# Mutations at a nanobody interface with a Flavobacteriaceae topoisomerase IV

The target was a Flavobacteriaceae protein annotated as DNA topoisomerase IV, possibly a single domain of it.

Target sequence: MKKIILLLPLLLLMSCYNVERNCAAFKTGKFKFEYNVNGVKKTTFFERNDSIEIETFDGKTDTASIRWVNDCEYILRKLHPKNKAEEKAIDMKILTTSKNSYTFEFGMVGLDTKQKGTVTKISD

Starting nanobody: QLQLVESGGGLVQAGGSLRLSCTASGSALYMGWFRQGPGKEREFVAVINTDTGKAYYVDSVKGRFTISRDNAKNTLYLQMNSLKSEDTAVYYCAARPSFSPFGVYWGKGTRVTVSS

Here is the predicted structure of the unmutated complex.
């Protein structure tokens, strides 16, 4: 009887830990990404809608087209590439989600160079 | 605008070594090297995350090339050892200020010729 009682709370806890990713909450909106360069904290802001992602860095704005391959993975292509290396698509994968943030990885399509980070959604 | 200036290219014998340098006018999260051989497309060589120090290489240069960075000087290096004729190319420094795919800055390139 005591062993049965202990198993019940453990099963309930396992149910609470099965939180699915909610990638749809992050398909559009305004976002920030914080990172360090040489120990100095930096923040990049970007936004996306159904078709375009826009980033502003150092007063310069850049744009890419978006194509979602599933709920949690999308392909970015720079709209105005300057050379063939810039024409290569970037594969963006959302790995985990929370209420207002997600972790992601990205790499150029066809290259085995994966980069990871964490993004915060700041508004719709 | 971020400026990148490469140096250290030249003529070198097969089996030899060469060190490329790239000085950046500012900070970037990723810095790396690409190369374009005769009649070929520009291809990835190496990249370093300046925050973590983690480096990634194309398979054909692993064990021969080493990417490194002097953070105080905003200078990127590529140590190229055991050079082969197929390493002949114009080598381009590249920098990505953030994780965004948009902000790639390019140098003008430095020529490396490996003779047999």
């Amino acid at each position: 009887m005591k062993k049965i009682i202990l198993l019940l709370p453990l099963l309930l806890l396992m149910s609470c830990y099965n939180v699915e990713r909610n990638c749809a909450a992050f398909k559009t909106g305004k976002f920030k990404f914080e990172y360090n360069v040489n120990g100095v904290k930096k923040t990049t802001f970007f936004e996306r809608n159904d078709s375009i992602e826009i980033e502003t860095f150092d007063g310069k704005t850049d744009t890419a087209s978006i194509r979602w391959v599933n709920d949690c993975e999308y392909i970015l292509r720079k709209l105005h590439p300057k050379n063939k290396a810039e024409e290569k698509a970037i594969d963006m994968k959302i790995l985990t989600t929370s209420k207002n943030s997600y972790t992601f990885e990205f790499g150029m399509v066809g290259l085995d160079t994966k980069q990871k980070g964490t993004v915060t959604k700041i508004s719709d | 605008q971020l400026q990148l200036v490469e140096s250290g290219g030249g003529l070198v014998q097969a089996g030899g070594s060469l060190r490329l340098s790239c000085t950046a006018s500012g900070s970037a999260l990723y810095m790396g090297w690409f190369r374009q051989g005769p009649g070929k497309e520009r291809e990835f060589v190496a990249v370093i995350n300046t925050d973590t120090g983690k480096a990634y290489y194309v398979d054909s240069v692993k064990g021969r090339f080493t990417i490194s960075r002097d953070n105080a000087k905003n200078t990127l290096y590529l140590q190229m050892n055991s050079l082969k004729s197929e390493d002949t190319a114009v080598y381009y420094c590249a920098a990505r200020p953030s994780f965004s795919p948009f902000g790639v800055y390019w140098g003008k390139g430095t020529r490396v010729t490996v003779s047999s």

The site lay mainly on β-strands of the target. It combined aromatic and hydrophobic residues (Phe33, Tyr35, Phe46, Phe57, Met92, Phe104, Phe106) with acidic ones (Glu53, Glu55, Asp62), and extended to a short helix at Lys84–Glu86 and a loop leading to Gln115. Both chains are numbered sequentially, without an antibody numbering scheme.

All structures and binding outcomes here were computed, and none came from experiment. Each candidate was compared with the template, the best design up to that point. The first template was the starting nanobody, which the model could not place reliably on the target.

## The CDR1 and CDR3 loops

Introducing lysines through L29K in CDR1 and S98K in CDR3 left predicted affinity essentially unchanged. The binding mode was uncertain with or without the added charges, so no contacts could be assigned, and the template was kept.

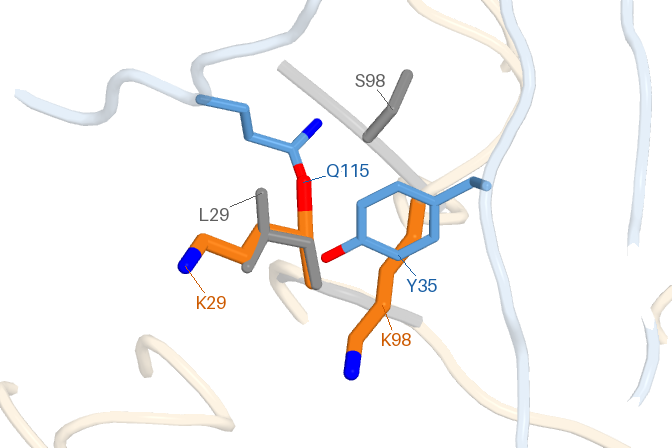
S98K and L29K near target Tyr35 and Gln115, with the old binder laid onto the new pose (old side chains gray, new ones orange, target residues blue). Only one of the repeated predictions is pictured each time, with dashes for its possible hydrogen bonds; the text goes by what most predictions agree on, which may be fewer bonds.

The pair S27K and P101E weakened the modelled interaction. It put a positive charge in CDR1 and exchanged a rigid CDR3 proline for an acid, but without a dependable pose the cause of the loss remained unknown.

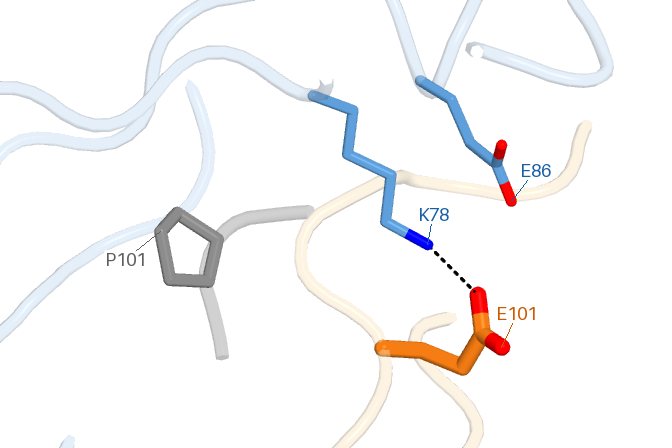
P101E near target Lys78 and Glu86, with the old binder laid onto the new pose.

With L29T and Y30W, the nanobody was less likely to bind, by the model. One CDR1 side chain became smaller and polar while its neighbour grew, and again no reliable contacts were available to explain the result.

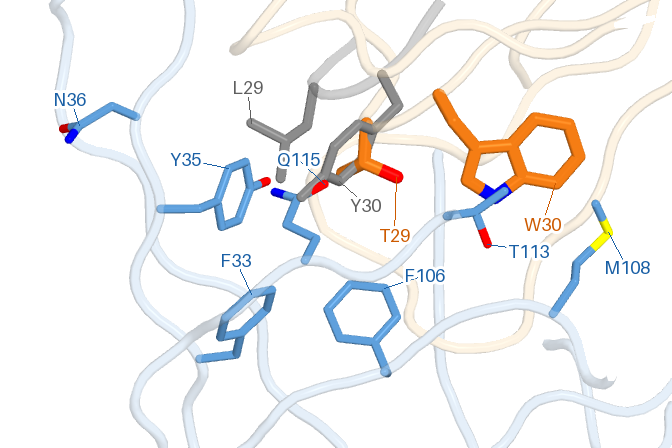
Y30W and L29T with target Phe33, Tyr35, Phe106 and Gln115.

Combining S27K with F102W made little difference to predicted affinity. A larger aromatic ring in CDR3, together with the CDR1 lysine, left the binding mode unresolved, and the starting sequence remained the template.

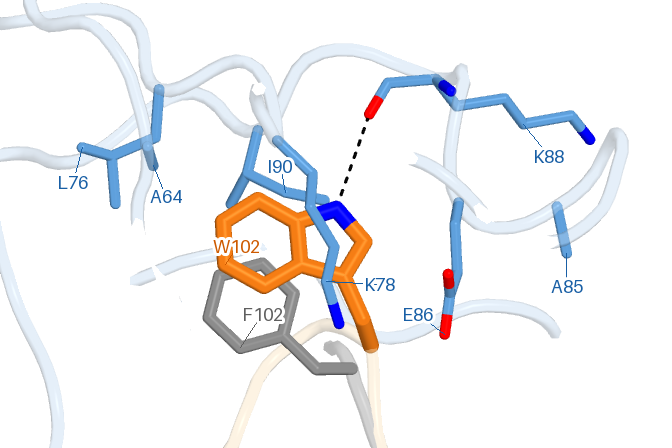
F102W near target Leu76, Lys78 and Ile90, with the old binder laid onto the new pose.

Replacing both CDR3 phenylalanines, through F99P and F102G, increased predicted affinity. A defined pose emerged in which binder Pro99 rested against target Phe33 and Phe106, and the backbone of binder Gly102 hydrogen-bonded to target Asp62. Proline offers a compact nonpolar ring and glycine permits tight turns, so together they may have let the loop settle onto the strands. This candidate became the template.

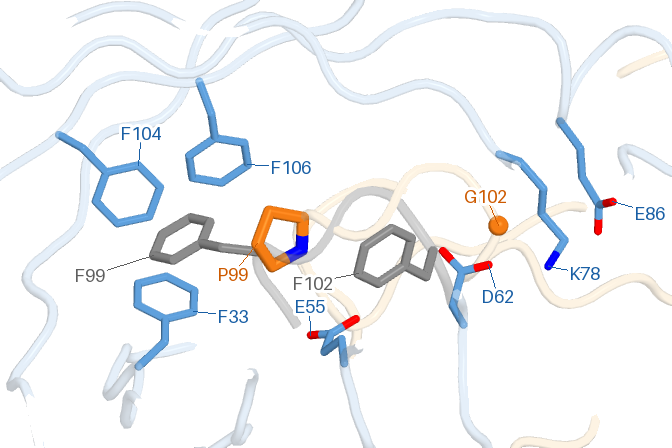
F99P and F102G with target Phe33, Asp62 and Phe106.

## CDR3 beside the acidic residues and the phenylalanines

The CDR3 mutations P97F and G102R decreased predicted affinity. Binder Pro97 had lain against target Phe57 and made a backbone hydrogen bond to target Tyr35, whereas phenylalanine only grazed that tyrosine. Binder Arg102 touched target Asp62 but lost the backbone bond and came close to the like charge of target Lys60. Binder Leu2 and Tyr105 took up contact with target Phe57, apparently without making up the loss.

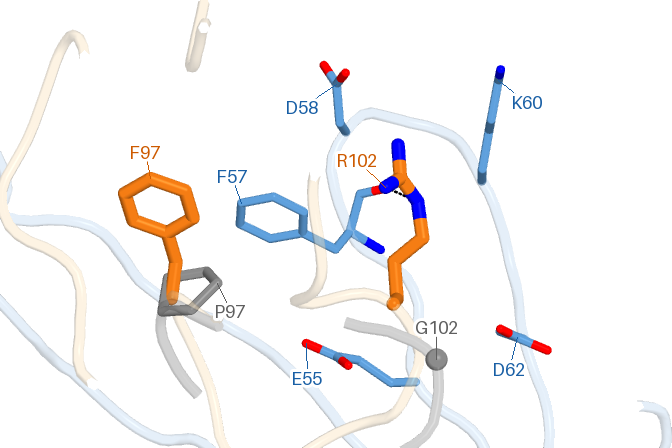
G102R and P97F near target Phe57, Lys60 and Asp62, with the old binder laid onto the new pose.

When Y30E was paired with G102F, the modelled interaction became weaker. Binder Tyr30 had contacted target Phe106, Thr113 and Gln115; glutamate still reached the polar residues but left the aromatic ring. The restored binder Phe102 spread over target Glu53, Glu55, Asp62 and their neighbours, yet the backbone hydrogen bonds of binder positions 97 and 102 disappeared. Covering carboxylates with a nonpolar ring may have cost more than the extra packing returned.

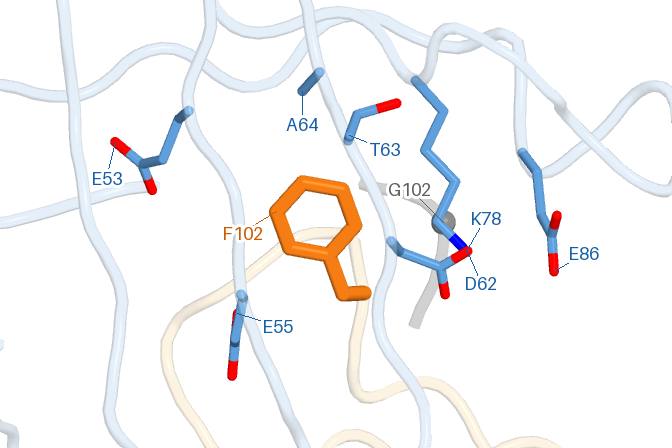
G102F with target Glu53, Glu55, Asp62 and Lys78.

A candidate carrying Y56L and P99F was less likely to bind, by the model. In the template, binder Tyr56, just after CDR2, had touched target Leu111, and binder Pro99 had met target Phe33 and Phe106. After the mutations, the nanobody could no longer be placed with confidence. This was consistent with a preference for proline at 99, although the loss of the tyrosine could also have contributed.

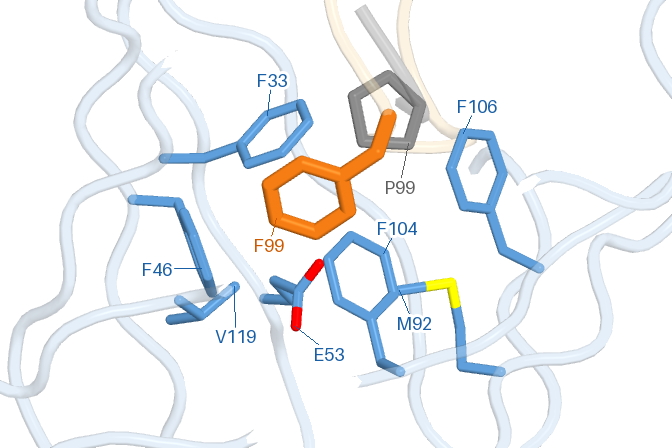
P99F with target Phe33, Phe46, Phe104 and Phe106.

## The surface around target Phe106 and Gln115

Predicted affinity fell with Y30F in CDR1 and R96L at the base of CDR3. Binder Phe30 kept contact with target Phe106 and Gln115 but, lacking a hydroxyl, gave up the hydrogen bond to the backbone of target Thr113. Binder position 96 was marginal to the interface as either arginine or leucine. Other losses included a salt bridge between binder Lys54 and target Asp112.

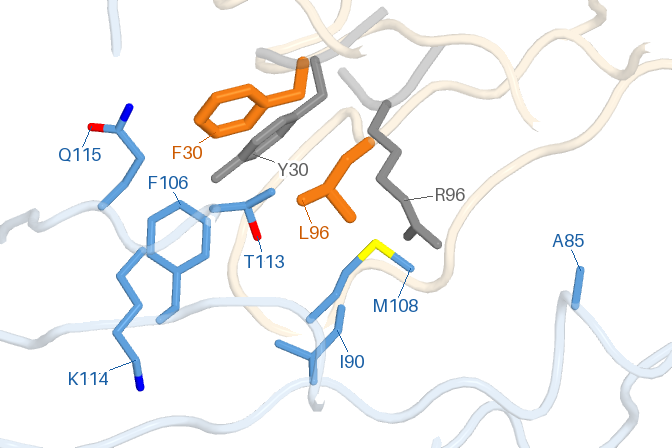
Y30F and R96L with target Ile90, Phe106, Thr113 and Gln115.

At the same positions, Y30R and R96M produced a large increase in predicted affinity. Binder Arg30 lay against target Phe106 and Gln115, a setting that can suit a long, cationic side chain, while binder Met96 made no persistent contact. The pose shifted, giving binder Leu29 contact with target Phe33 and a backbone hydrogen bond to target Tyr35, and bringing binder Arg42 onto target Asn83.

The bonds to target Thr113 and Asp112 were lost here too, so neither appeared essential. The gain may have come from the repositioning, but it could not be assigned to either mutation alone. Both were carried into the new template.

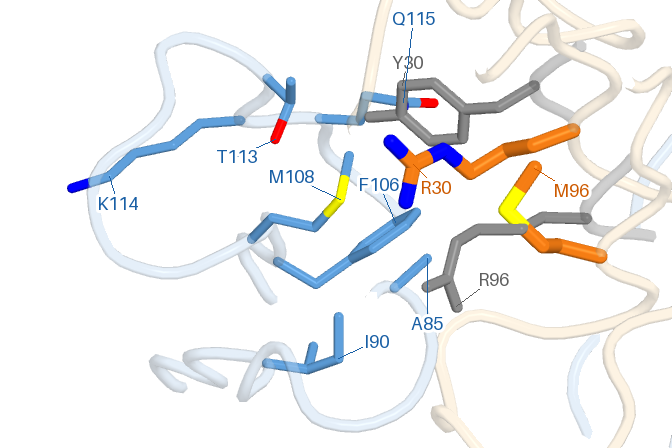
Y30R and R96M with target Ile90, Phe106, Met108 and Gln115.

The combination of R30F and S98Y made the modelled interaction much weaker. Binder Phe30 retained target Phe106 but lost Gln115. Binder Ser98 had hydrogen-bonded to target Glu55; tyrosine gave up that bond for broader packing that reached target Tyr35 and Phe57. Binder Leu29 also lost its newly gained contacts, suggesting that the added rings disturbed the seating of CDR1.

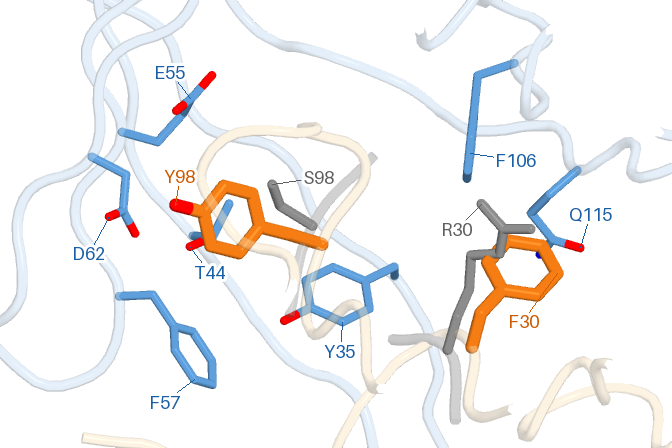
S98Y and R30F with target Tyr35, Glu55, Phe57 and Phe106.

Placing adjacent phenylalanines in CDR1, through L29F and R30F, lowered predicted affinity. Binder Phe29 reached beyond target Phe33 and Tyr35 to Phe104, Lys116 and Gly117, but lacked leucine's backbone bond to Tyr35. Binder Phe30 kept the same partners as arginine. The pose shifted, and framework contacts with target Lys84 and Ala85 were lost, perhaps outweighing the packing gained elsewhere.

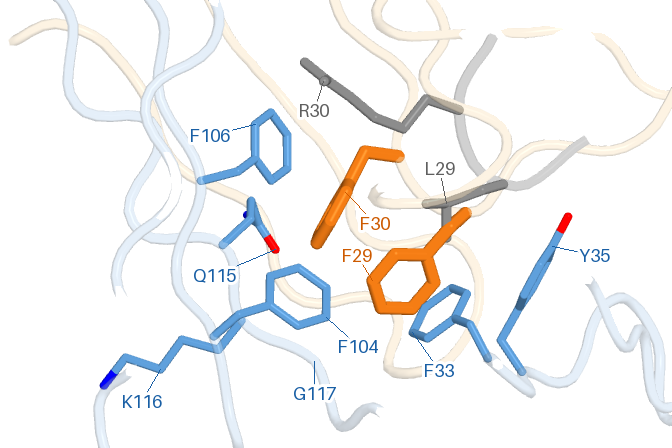
L29F and R30F with target Phe33, Tyr35, Phe104 and Phe106.

## The hydrophobic patch beside target Glu53

Pairing L29F with S100H strengthened the modelled interaction. This time binder Phe29 sat among target Phe33, Tyr35 and Phe106 with its backbone hydrogen bond intact. In CDR3, Ser100 had only brushed the surface, whereas histidine contacted target Phe33, Phe46, Glu53, Met92 and Phe104. A polar aromatic ring plausibly suited a hydrophobic patch bordered by a carboxylate. Binder Pro101 also exchanged target Leu76 and Ile90 for Asp62 and Thr63. Both mutations entered the template.

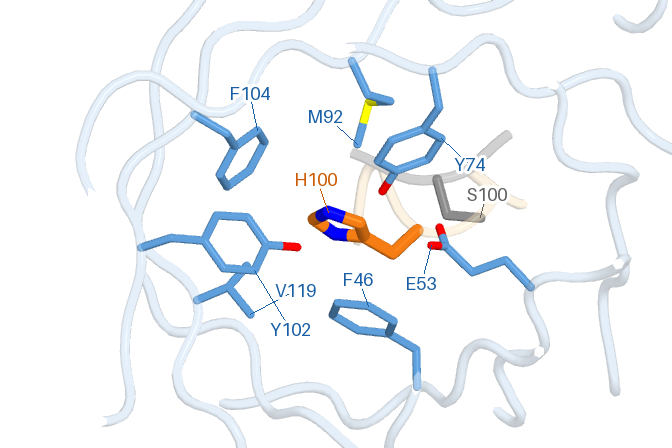
S100H with target Phe46, Glu53, Met92 and Phe104.

The reversion H100S, together with V104L, sharply decreased predicted affinity. Binder Ser100 hydrogen-bonded to target Glu53 but gave up histidine's hydrophobic contacts, and binder Pro101 withdrew from target Asp62 and Thr63. Binder position 104 touched target Glu86 as either valine or leucine, making the loss of histidine the likelier cause, though it was not tested alone.

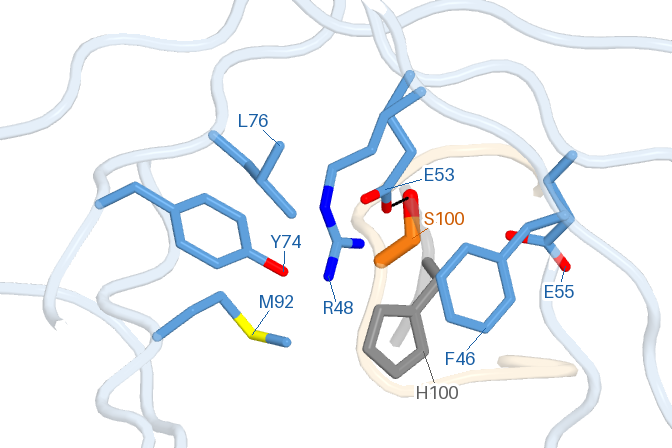
H100S with target Phe46, Glu53 and Met92.

## CDR1 and CDR2 near target Tyr35 and Asn36

With R30F and the CDR2 mutation D51A, the nanobody was far less likely to bind, by the model. Binder Asp51 had contacted target Tyr35 and hydrogen-bonded to the backbone of target Asn36; alanine kept only the tyrosine contact. Binder Phe30 preserved arginine's partners but not its charge, and binder Phe44 lost contact with target Met108. Either mutation could have contributed.

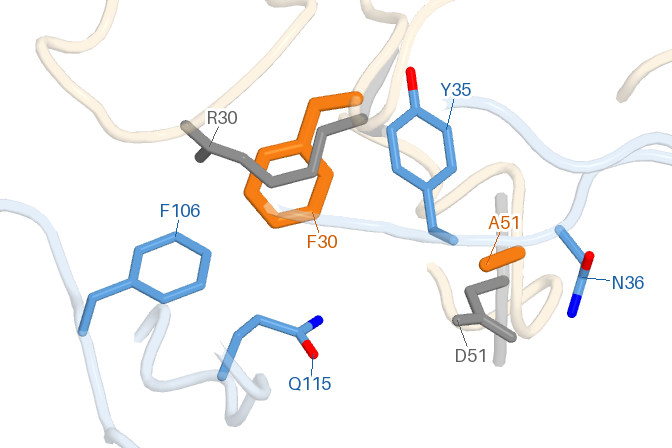
D51A and R30F with target Tyr35, Asn36, Phe106 and Gln115.

## The CDR3 prolines on the strands

Exchanging prolines for leucines, in P99L and P101L, weakened the modelled interaction. Binder Leu99 stayed against target Phe33, Phe104 and Phe106 but lost Met92. Binder Pro101 had bridged the target segments Glu53–Glu55 and Asp62–Ala64, whereas leucine found no steady partner. Hydrogen bonds to target Asn36 and Asp58 also vanished, suggesting that the prolines had helped to hold the loop, and with it the nanobody, in position.

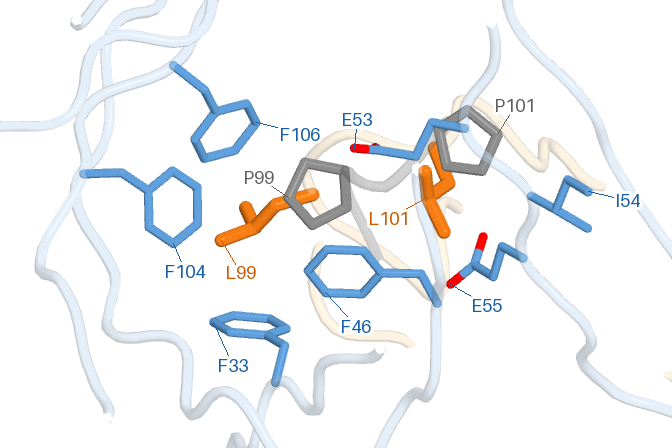
P99L and P101L with target Phe33, Glu53, Glu55 and Phe106.

The CDR3 mutations P99Y and Y105M reduced predicted affinity. Binder Tyr99 reached target Phe46 and Leu76 but left Phe33, and it may have displaced the adjacent binder His100, which lost target Met92 and gained polar contacts. Binder Met105 still touched target Phe57 but lacked tyrosine's hydrogen bond to that residue's backbone. The bond from binder Asp51 to target Asn36 was lost as well.

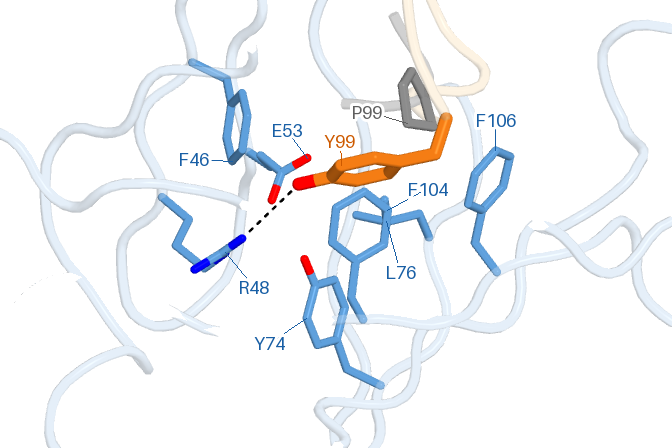
P99Y with target Phe46, Leu76, Phe104 and Phe106.

## The whole interface

The best design carried L29F, Y30R, R96M, F99P, S100H and F102G. Its predicted affinity was far higher than that of the starting nanobody, and its interface was modelled with confidence.

Final nanobody: QLQLVESGGGLVQAGGSLRLSCTASGSAFRMGWFRQGPGKEREFVAVINTDTGKAYYVDSVKGRFTISRDNAKNTLYLQMNSLKSEDTAVYYCAAMPSPHPGGVYWGKGTRVTVSS

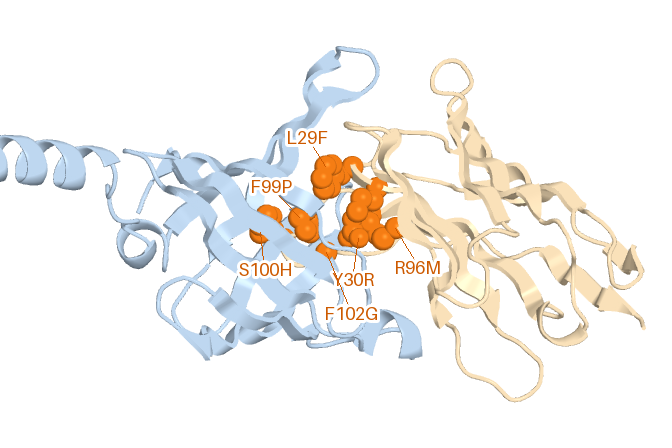
The final complex, with the target pale blue, the binder pale orange and the side chains that differ from the start as orange spheres.

Because mutations came in pairs, the preferences of single positions remained inferences. In the binder's CDR3, the predictions favored a compact Pro99 and a polar aromatic His100 on the target's phenylalanine cluster, Pro101 across the acidic strands, a small hydrogen-bonding Ser98, and glycine at 102. In CDR1 they favored an aromatic Phe29 that kept its backbone bond to target Tyr35, and Arg30 against target Phe106 and Gln115, accompanied by an uncharged Met96 at the base of CDR3. Around this core, binder Asp51, Tyr56, Tyr105 and Trp106 supplied hydrogen bonds to target Asn36, Lys114, Phe57 and Glu86, respectively.

The predictions disfavored candidates with bulky replacements at binder positions 97–99, 101 or 102, those that removed the hydrogen-bonding groups at 51 or 105, and every candidate with phenylalanine at 30. Added bulk accompanied a stronger modelled interaction where it met the target's hydrophobic patch and left the surrounding hydrogen bonds in place.